A binder for this DUF1433 domain-containing protein faces a mixed chemical problem. The site is largely β-sheet, with aromatic and aliphatic side chains lying close to many acidic ones. Covering the greasy surface releases water, but any carboxylate or backbone amide covered along with it loses water too, and needs a new partner.

The target sequence is: MLRRILLLVLAALILQGCNDMSKEEKEEIVEKSTESAVQYFKEQKGWNVVINEHEFTDRTDGTEIFLFGYEKGNKDNKVHAMVNFAEGKYEVSLIGFDEDK

The starting design, a 78-residue minibinder, is: SKKIYFFIEPRFLEKLEKVYKIYEEKGEEEAKKEFKKIIDELMAHSKKAKWLEPLGELSMEELKKVIENPENVEINVN

The two are predicted to dock like this:
């Protein structure tokens, strides 16, 4: 009985821990997500981009990070990306930019 | 007008499959409404996700492309 209750409590704590990221975890997510977004824009658009701002979602179970930047040498070409960082994969989910540049 | 390119990763796929089913069963208007709801939910969780707003105004032609081939469709929004 106590062992099953302990396991349930441990599982609940693990789930809560997934929603409480340390400073080091956040910094890694920003770094890796930025690498993925930069690579995506280079490979898919031929652009060298600068990512200069990020935002984690306010969802308690969120695995999204929003990235913001611009094309190097063309600051009017603003770029946006959403990266999913679940399971350590850092997958670009969405991008946006203004094509009339 | 702004144009947006985006790329749909697999965790969105279940929601997009629902949108496609709505398109098949109830038509374009209901599918567009459901897709816009998905976009609005993303914006509700990020103050800076306003760049997604034009996706809610996708034409039915563009919405159909996203639904049918989400990962490989380049989207233009005017």
């Amino acid at each position: 009985m106590l062992r099953r209750i302990l396991l349930l409590v441990l599982a609940a704590l693990i789930l809560q821990g997934c929603n409480d990221m340390s400073k080091e975890e956040k910094e890694e997510i920003v770094e890796k997500s930025t690498e993925s977004a930069v690579q995506y824009f280079k490979e898919q658009k031929g652009w060298n981009v600068v990512i200069n701002e990020h935002e984690f979602t306010d969802r308690t179970d969120g695995t999204e990070i929003f990235l913001f930047g611009y094309e190097k040498g063309n600051k009017d070409n603003k770029v946006h990306a959403m990266v999913n960082f679940a399971e350590g994969k850092y997958e670009v989910s969405l991008i946006g930019f203004d094509e009339d540049k | 007008s702004k144009k947006i390119y985006f790329f749909i990763e697999p965790r969105f796929l279940e929601k997009l499959e629902k949108v496609y089913k709505i398109y098949e069963e109830k038509g374009e208007e209901e599918a567009k409404k459901e897709f816009k709801k998905i976009i609005d939910e993303l914006m509700a969780h990020s103050k800076k996700a306003k760049w997604l707003e034009p996706l809610g105004e996708l034409s039915m032609e563009e919405l159909k492309k996203v639904i049918e081939n989400p990962e490989n469709v380049e989207i233009n929004v005017n």

Structures and outcomes alike come from computed models of the interface, not from measurement.

At the start, the binder's first strand lies along target residues S93 to F97, its second helix reaches target D58 and R59, and its third helix covers target F66 and F68. Every mutation is made in the binder, on the best design so far, called the incumbent. The residues it is said to touch always belong to the target.

The first mutant combines F7W, R11S and K48H. In the binder's first strand, F7 rests on target Y40, while R11 in the first helix grazes T63 and N84. K48, in the third helix, forms a salt bridge with E53 and lies against E55 and F68. The predicted verdict is inconsequential, so the starting design stays. W7 meets target K45 and I95, S11 brushes S93, and H48 hydrogen-bonds to E53 and E55, which may compensate for the missing salt bridge.

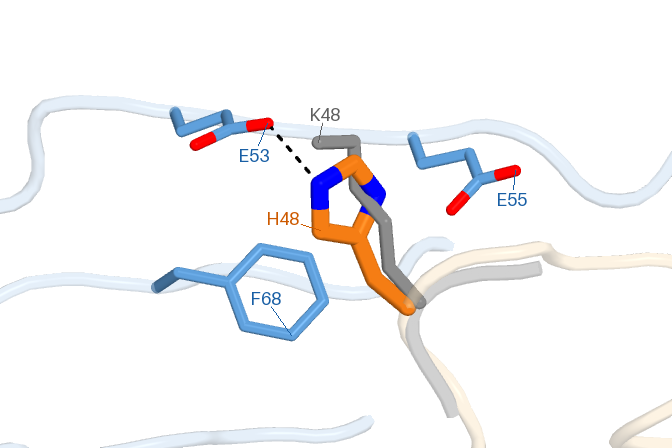
K48H beside target E53, E55 and F68, with the old side chain gray, the new one orange and target residues blue. Only one of the repeated predictions is pictured each time, with dashes for its possible hydrogen bonds; only those that persist from model to model count as bonds in the text.

Next, K48R alone replaces the lysine that pairs with target E53. Predicted affinity holds steady, and the mutation is not kept. Arginine preserves the salt bridge and the packing on E55 and F68, so the two cations seem to do the same job. A new salt bridge from binder E41 to target R59 brings no evident gain.

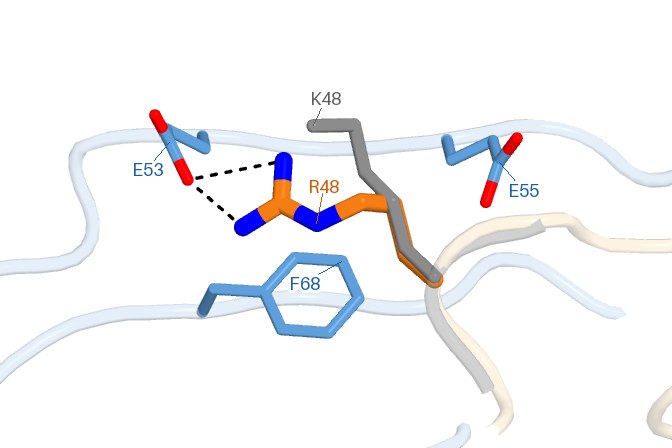
K48R with target E53, E55 and F68.

K48R returns opposite target E53, now with E41R in the second helix and E71Q in a loop, where neither glutamate has a steady partner. Swap in all three and the binder is predicted to end up far stronger, becoming the incumbent. R48 still bridges to E53, R41 makes no lasting contact, and Q71 only skims Y40 and Q44. Elsewhere, binder Y5 gains a backbone hydrogen bond with target F97, although binder H45 loses its bonds to D58. Removing two negative charges plausibly suits an acidic target, but no single mutation can take the credit.

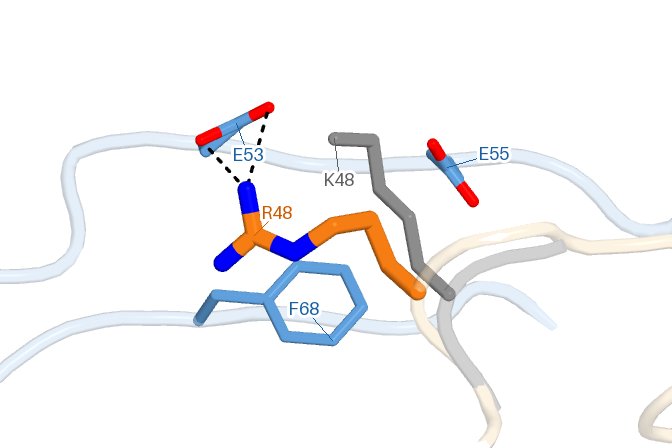
K48R in the triple mutant, with target E53, E55 and F68.

E9Y and R48G are tried on this new background. Loop residue E9 now hydrogen-bonds to target Y40 and lies against V92 and S93, while R48 holds E53. The mutant is predicted to underperform the incumbent by a wide margin. Y9 keeps the packing but lacks the bond to Y40, and G48 gives up the salt bridge and hardly reaches F68. Either loss could matter, as could glycine's tendency to loosen a helix.

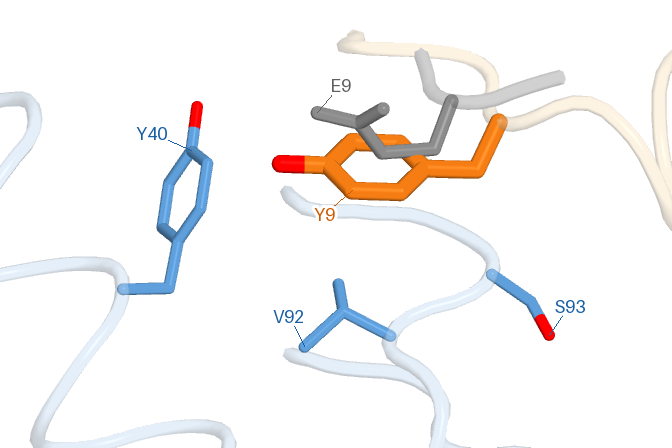
E9Y with target Y40, V92 and S93.

K3T, R48Q and L52F alter a strand lysine that grazes target D98, the arginine paired with E53, and a third-helix leucine seated on F66 and L94. The computed verdict is strongly detrimental. The mutant cannot be placed reliably on the target, so there are no new contacts to explain the result.

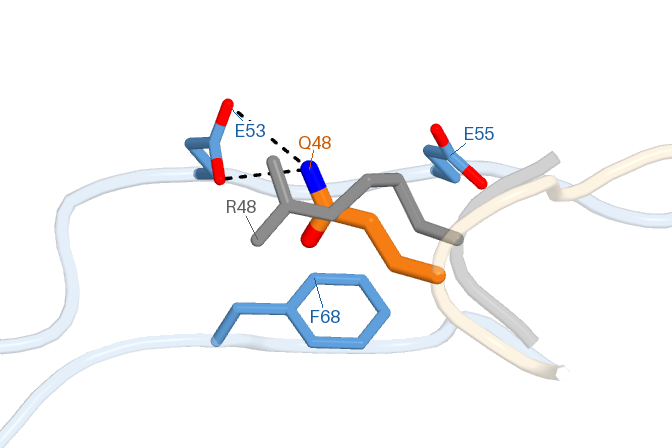
R48Q with target E53, E55 and F68.

E9S alone shortens the side chain that bonds to target Y40 and touches V92 and S93. Predicted affinity falls sharply. Serine keeps the backbone pairing with S93 and adds a side-chain bond there, but no longer reaches Y40 or V92. Since tyrosine also lacks the hydrogen bond to Y40, that bond is a likely part of glutamate's value.

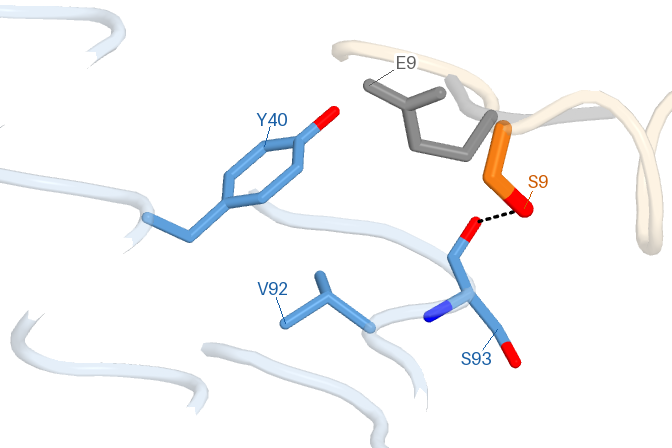
E9S with target Y40, V92 and S93.

In the incumbent, binder F7 spreads over target Q44, K45, I95 and F97. Swap in F7I and the model gives a stronger binder, which takes over as incumbent. I7 retains the backbone bond with I95 and the packing on I95 and F97 but leaves Q44 and K45, while binder I8 settles onto target L94. Isoleucine is β-branched and favors strand geometry, which may help the two strands fit together.

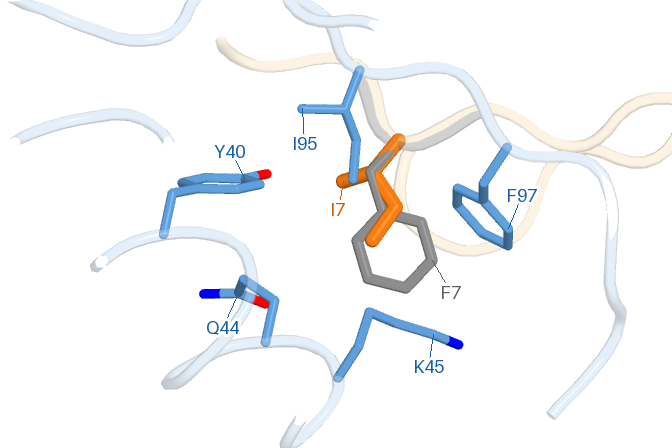
F7I among target Y40, Q44, K45, I95 and F97.

R48K restores lysine where arginine bridges to target E53 and leans on E55 and F68. In the prediction it performs like the incumbent, so arginine stays. Lysine keeps both E53 and F68, again suggesting that either cation serves.

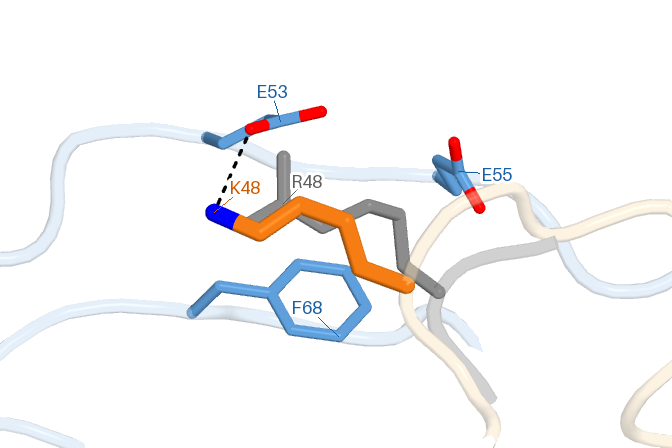
R48K with target E53, E55 and F68.

I7H, S46N and L52V come together. I7 sits on target I95 and F97, loop residue S46 hydrogen-bonds to E55, and L52 covers F66 and L94. The set is computed to be inconsequential and is dropped. H7 keeps isoleucine's contacts and adds a hydrogen bond to Y40, N46 touches E55 and T57 without bonding, and V52 scarcely reaches its partners. Each change may be tolerated, or a gain may be masking losses.

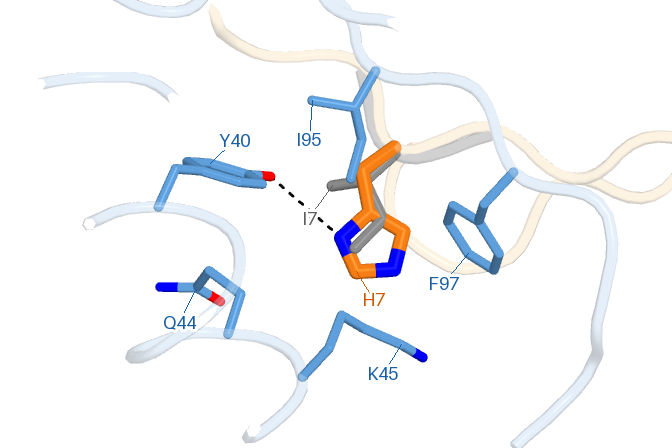
I7H among target Y40, Q44, K45, I95 and F97.

H45W and W51S modify two helices. H45, in the second, touches target D58 and bonds to R59, while W51, in the third, spans H80, A81, L94, I95 and G96. Modelled affinity drops steeply. W45 lies along T57, D58 and R59, whereas S51 retains only H80, with a hydrogen bond. Uncovering the patch beneath the large ring seems the likelier cause, though the mutations are not separated.

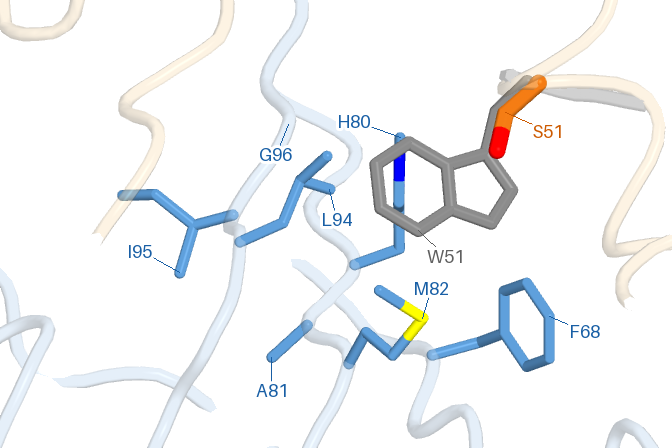
W51S with target F68, H80, A81, M82, L94, I95 and G96.

Put H45Q alone in place of the histidine beside target D58 and R59, and the mutant is expected to bind just like the incumbent, which stays. Q45 touches only T57. The hydrogen bond to R59 therefore looks dispensable, perhaps because water can replace it at this polar loop.

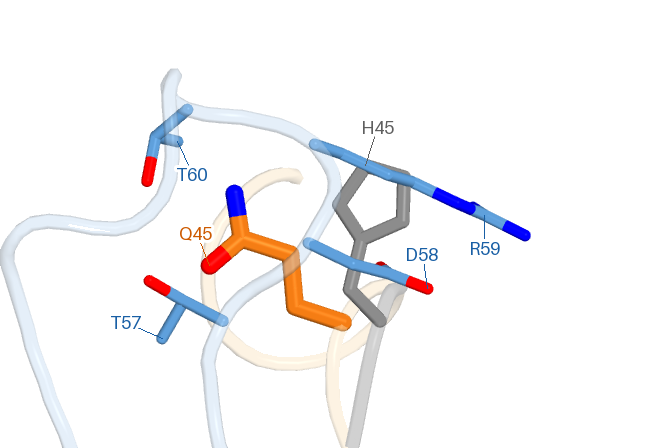
H45Q with target T57, D58, R59 and T60.

L42P puts proline into the second helix, where leucine rests on target M82. The mutant is predicted to match the incumbent and is not adopted. P42 has no stable contact, but binder K15 gains a salt bridge with target E64, and binder W51 reaches F68. Proline usually disrupts helices, so these gains may be offsetting a cost.

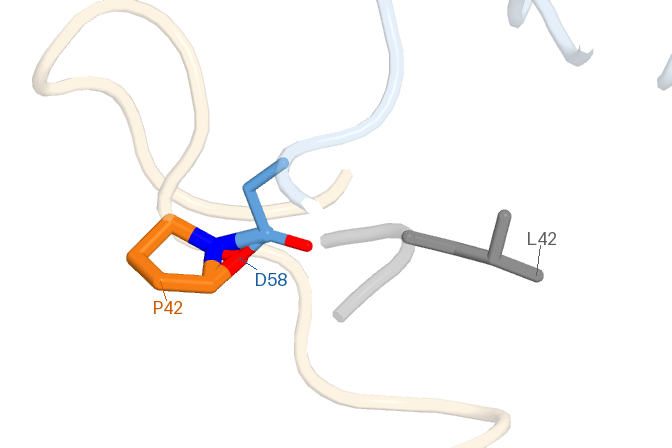
L42P near target D58, with the old binder laid onto the new pose.

Y5I and I8Q both fall in the first strand. Y5 pairs its backbone with target F97 and lies along F97 to D100, while I8 touches L94. The predicted effect is severely detrimental. Q8 finds no steady partner and the binder shifts: its I5 now pairs with target I95, displacing I7, and its K3 pairs with F97. The strand has slipped two residues. Backbone bonds can form in several registers, so the side chains probably decide which one is used.

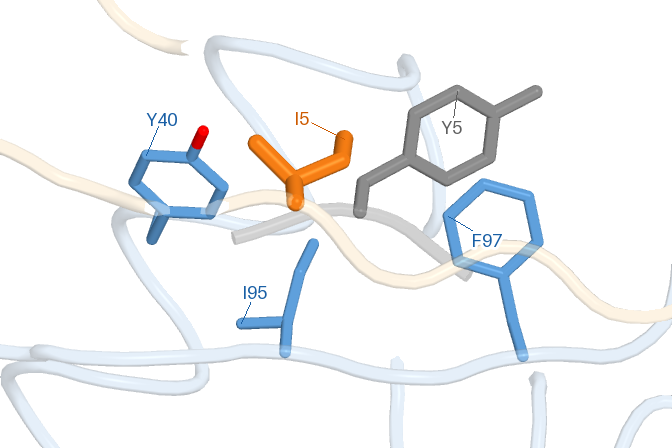
Y5I with target Y40, I95 and F97, the old binder laid onto the new pose.

F6H modifies the strand phenylalanine lying on target L94 and G96. Predicted affinity falls. H6 hydrogen-bonds to Y40 and pairs its backbone with I95, while binder Y5 loses its hold on F97. The more polar ring seems to favor a different alignment, and its new bonds apparently do not repay the lost contacts.

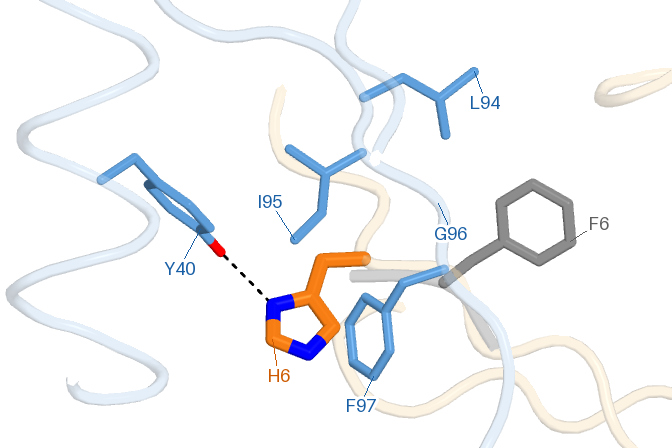
F6H with target Y40, L94, I95, G96 and F97.

F6V, F12L and L55I change three binder residues that converge on target L94. F6 also covers G96, F12 reaches M82 and S93 from the first helix, and L55 approaches from the third. With these swapped in, the modelled binder ends up far weaker. I55 keeps L94, but L12 only grazes M82 and L94, V6 moves to I95, and binder Y5 again leaves F97. The resemblance to F6H suggests that position 6 needs bulk as well as hydrophobicity, though F12L may share the blame.

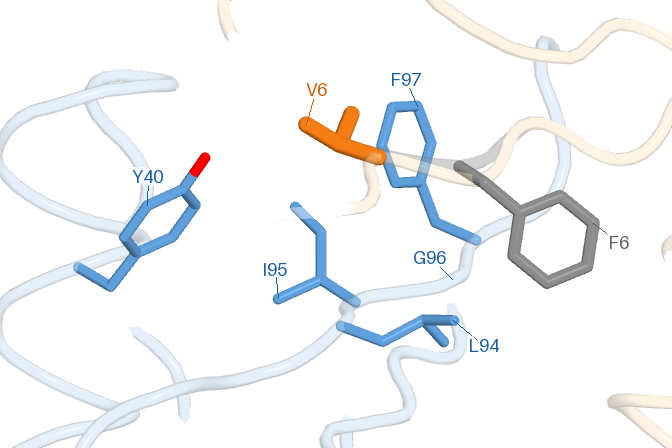
F6V with target Y40, L94, I95, G96 and F97.

Y5L, F12H and W51L replace the aromatics that lie, respectively, along target F97 to D100, on M82, S93 and L94, and across the patch around H80 and G96. The mutant greatly underperforms the incumbent in the prediction. H12 loses steady contact, L51 touches only H80, and the binder slides so that L5 pairs with I95. Both aliphatic replacements of Y5 accompany the same slip, hinting that tyrosine helps set the register.

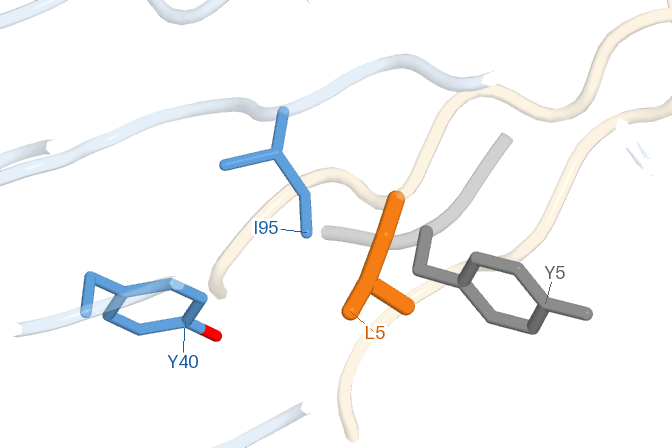
Y5L with target Y40 and I95, the old binder laid onto the new pose.

I4M and W51F change a strand isoleucine that only brushes target F97 and D98, and the tryptophan over H80, A81 and L94 to G96. The predicted verdict is beneficial, and this mutant becomes the incumbent. M4 lies against G96 and F97. F51 keeps H80 and G96 and trades the other contacts for F66 and F68. Methionine's reach, a snug aromatic cluster, or both could account for the gain.

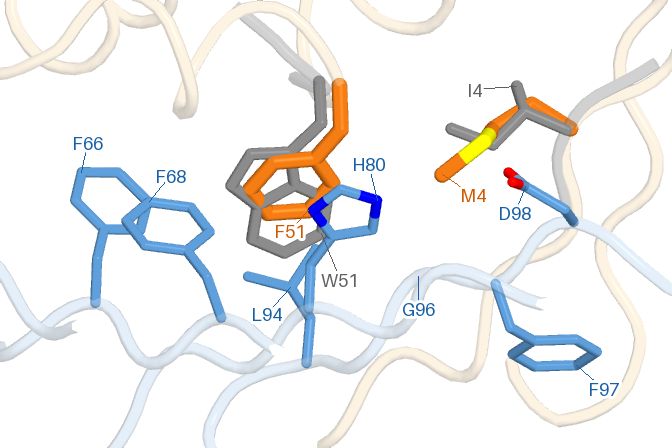
W51F and I4M with target F66, F68, H80, L94, G96, F97 and D98.

I7M, R11H and R48M modify the binder where I7 pairs with target I95, R11 rests on N84, and R48 bridges to E53 beside F68. Computed affinity falls a long way. M7 extends to Q44, K45 and F97, much as phenylalanine does, and H11 adds S93. M48 leaves E53 to lie on F66, F68 and H80, while binder K47 takes over the salt bridge. Losing β-branching at position 7 or charge at 48 may be responsible, but the contacts do not settle it.

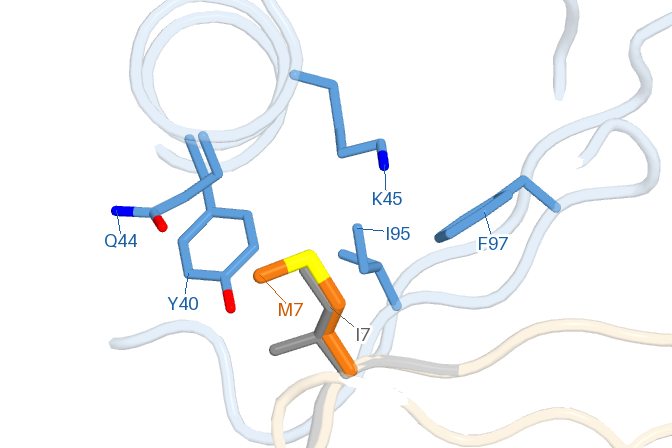
I7M among target Y40, Q44, K45, I95 and F97.

The best design overall carries I4M, F7I, E41R, K48R, W51F and E71Q. It is predicted to bind far better than the start, and its interface is modelled with confidence.

Its sequence is: SKKMYFIIEPRFLEKLEKVYKIYEEKGEEEAKKEFKKIIDRLMAHSKRAKFLEPLGELSMEELKKVIENPQNVEINVN

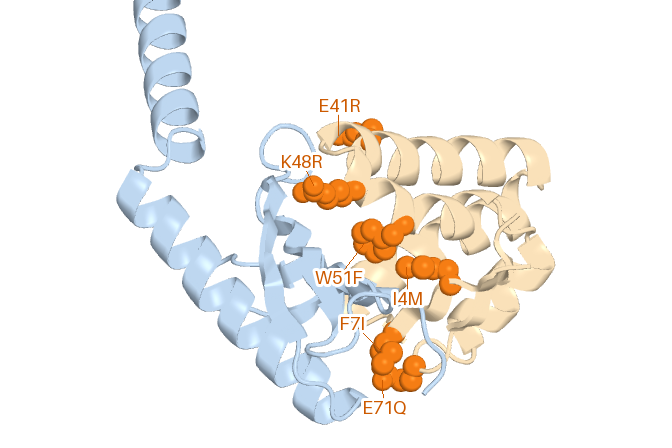
The whole final complex, with the target pale blue, the binder pale orange and side chains that differ from the start as orange spheres.

The predictions favor a binder whose first strand pairs with the target in one particular register, with the backbones of binder Y5, I7 and E9 bonded to target F97, I95 and S93. Single mutations give the clearest evidence on side chains: phenylalanine at position 6 over target L94 and G96, isoleucine in preference to phenylalanine at 7, and glutamate at 9 to reach target Y40.

Combined mutations suggest, less firmly, keeping aromatics at binder positions 5, 12 and 51, with F51 and M4 a favored pair. Position 48 suits lysine or arginine opposite target E53, and histidine appears tolerated. Less negative charge at 41 and 71 accompanies a large predicted gain, while 42 and 45 each accept the one substitution tried alone. The predictions disfavor small or polar replacements for the aromatics, glycine, glutamine or methionine at 48 in the combinations tried, and changes that slide the strand out of register, even when new hydrogen bonds form.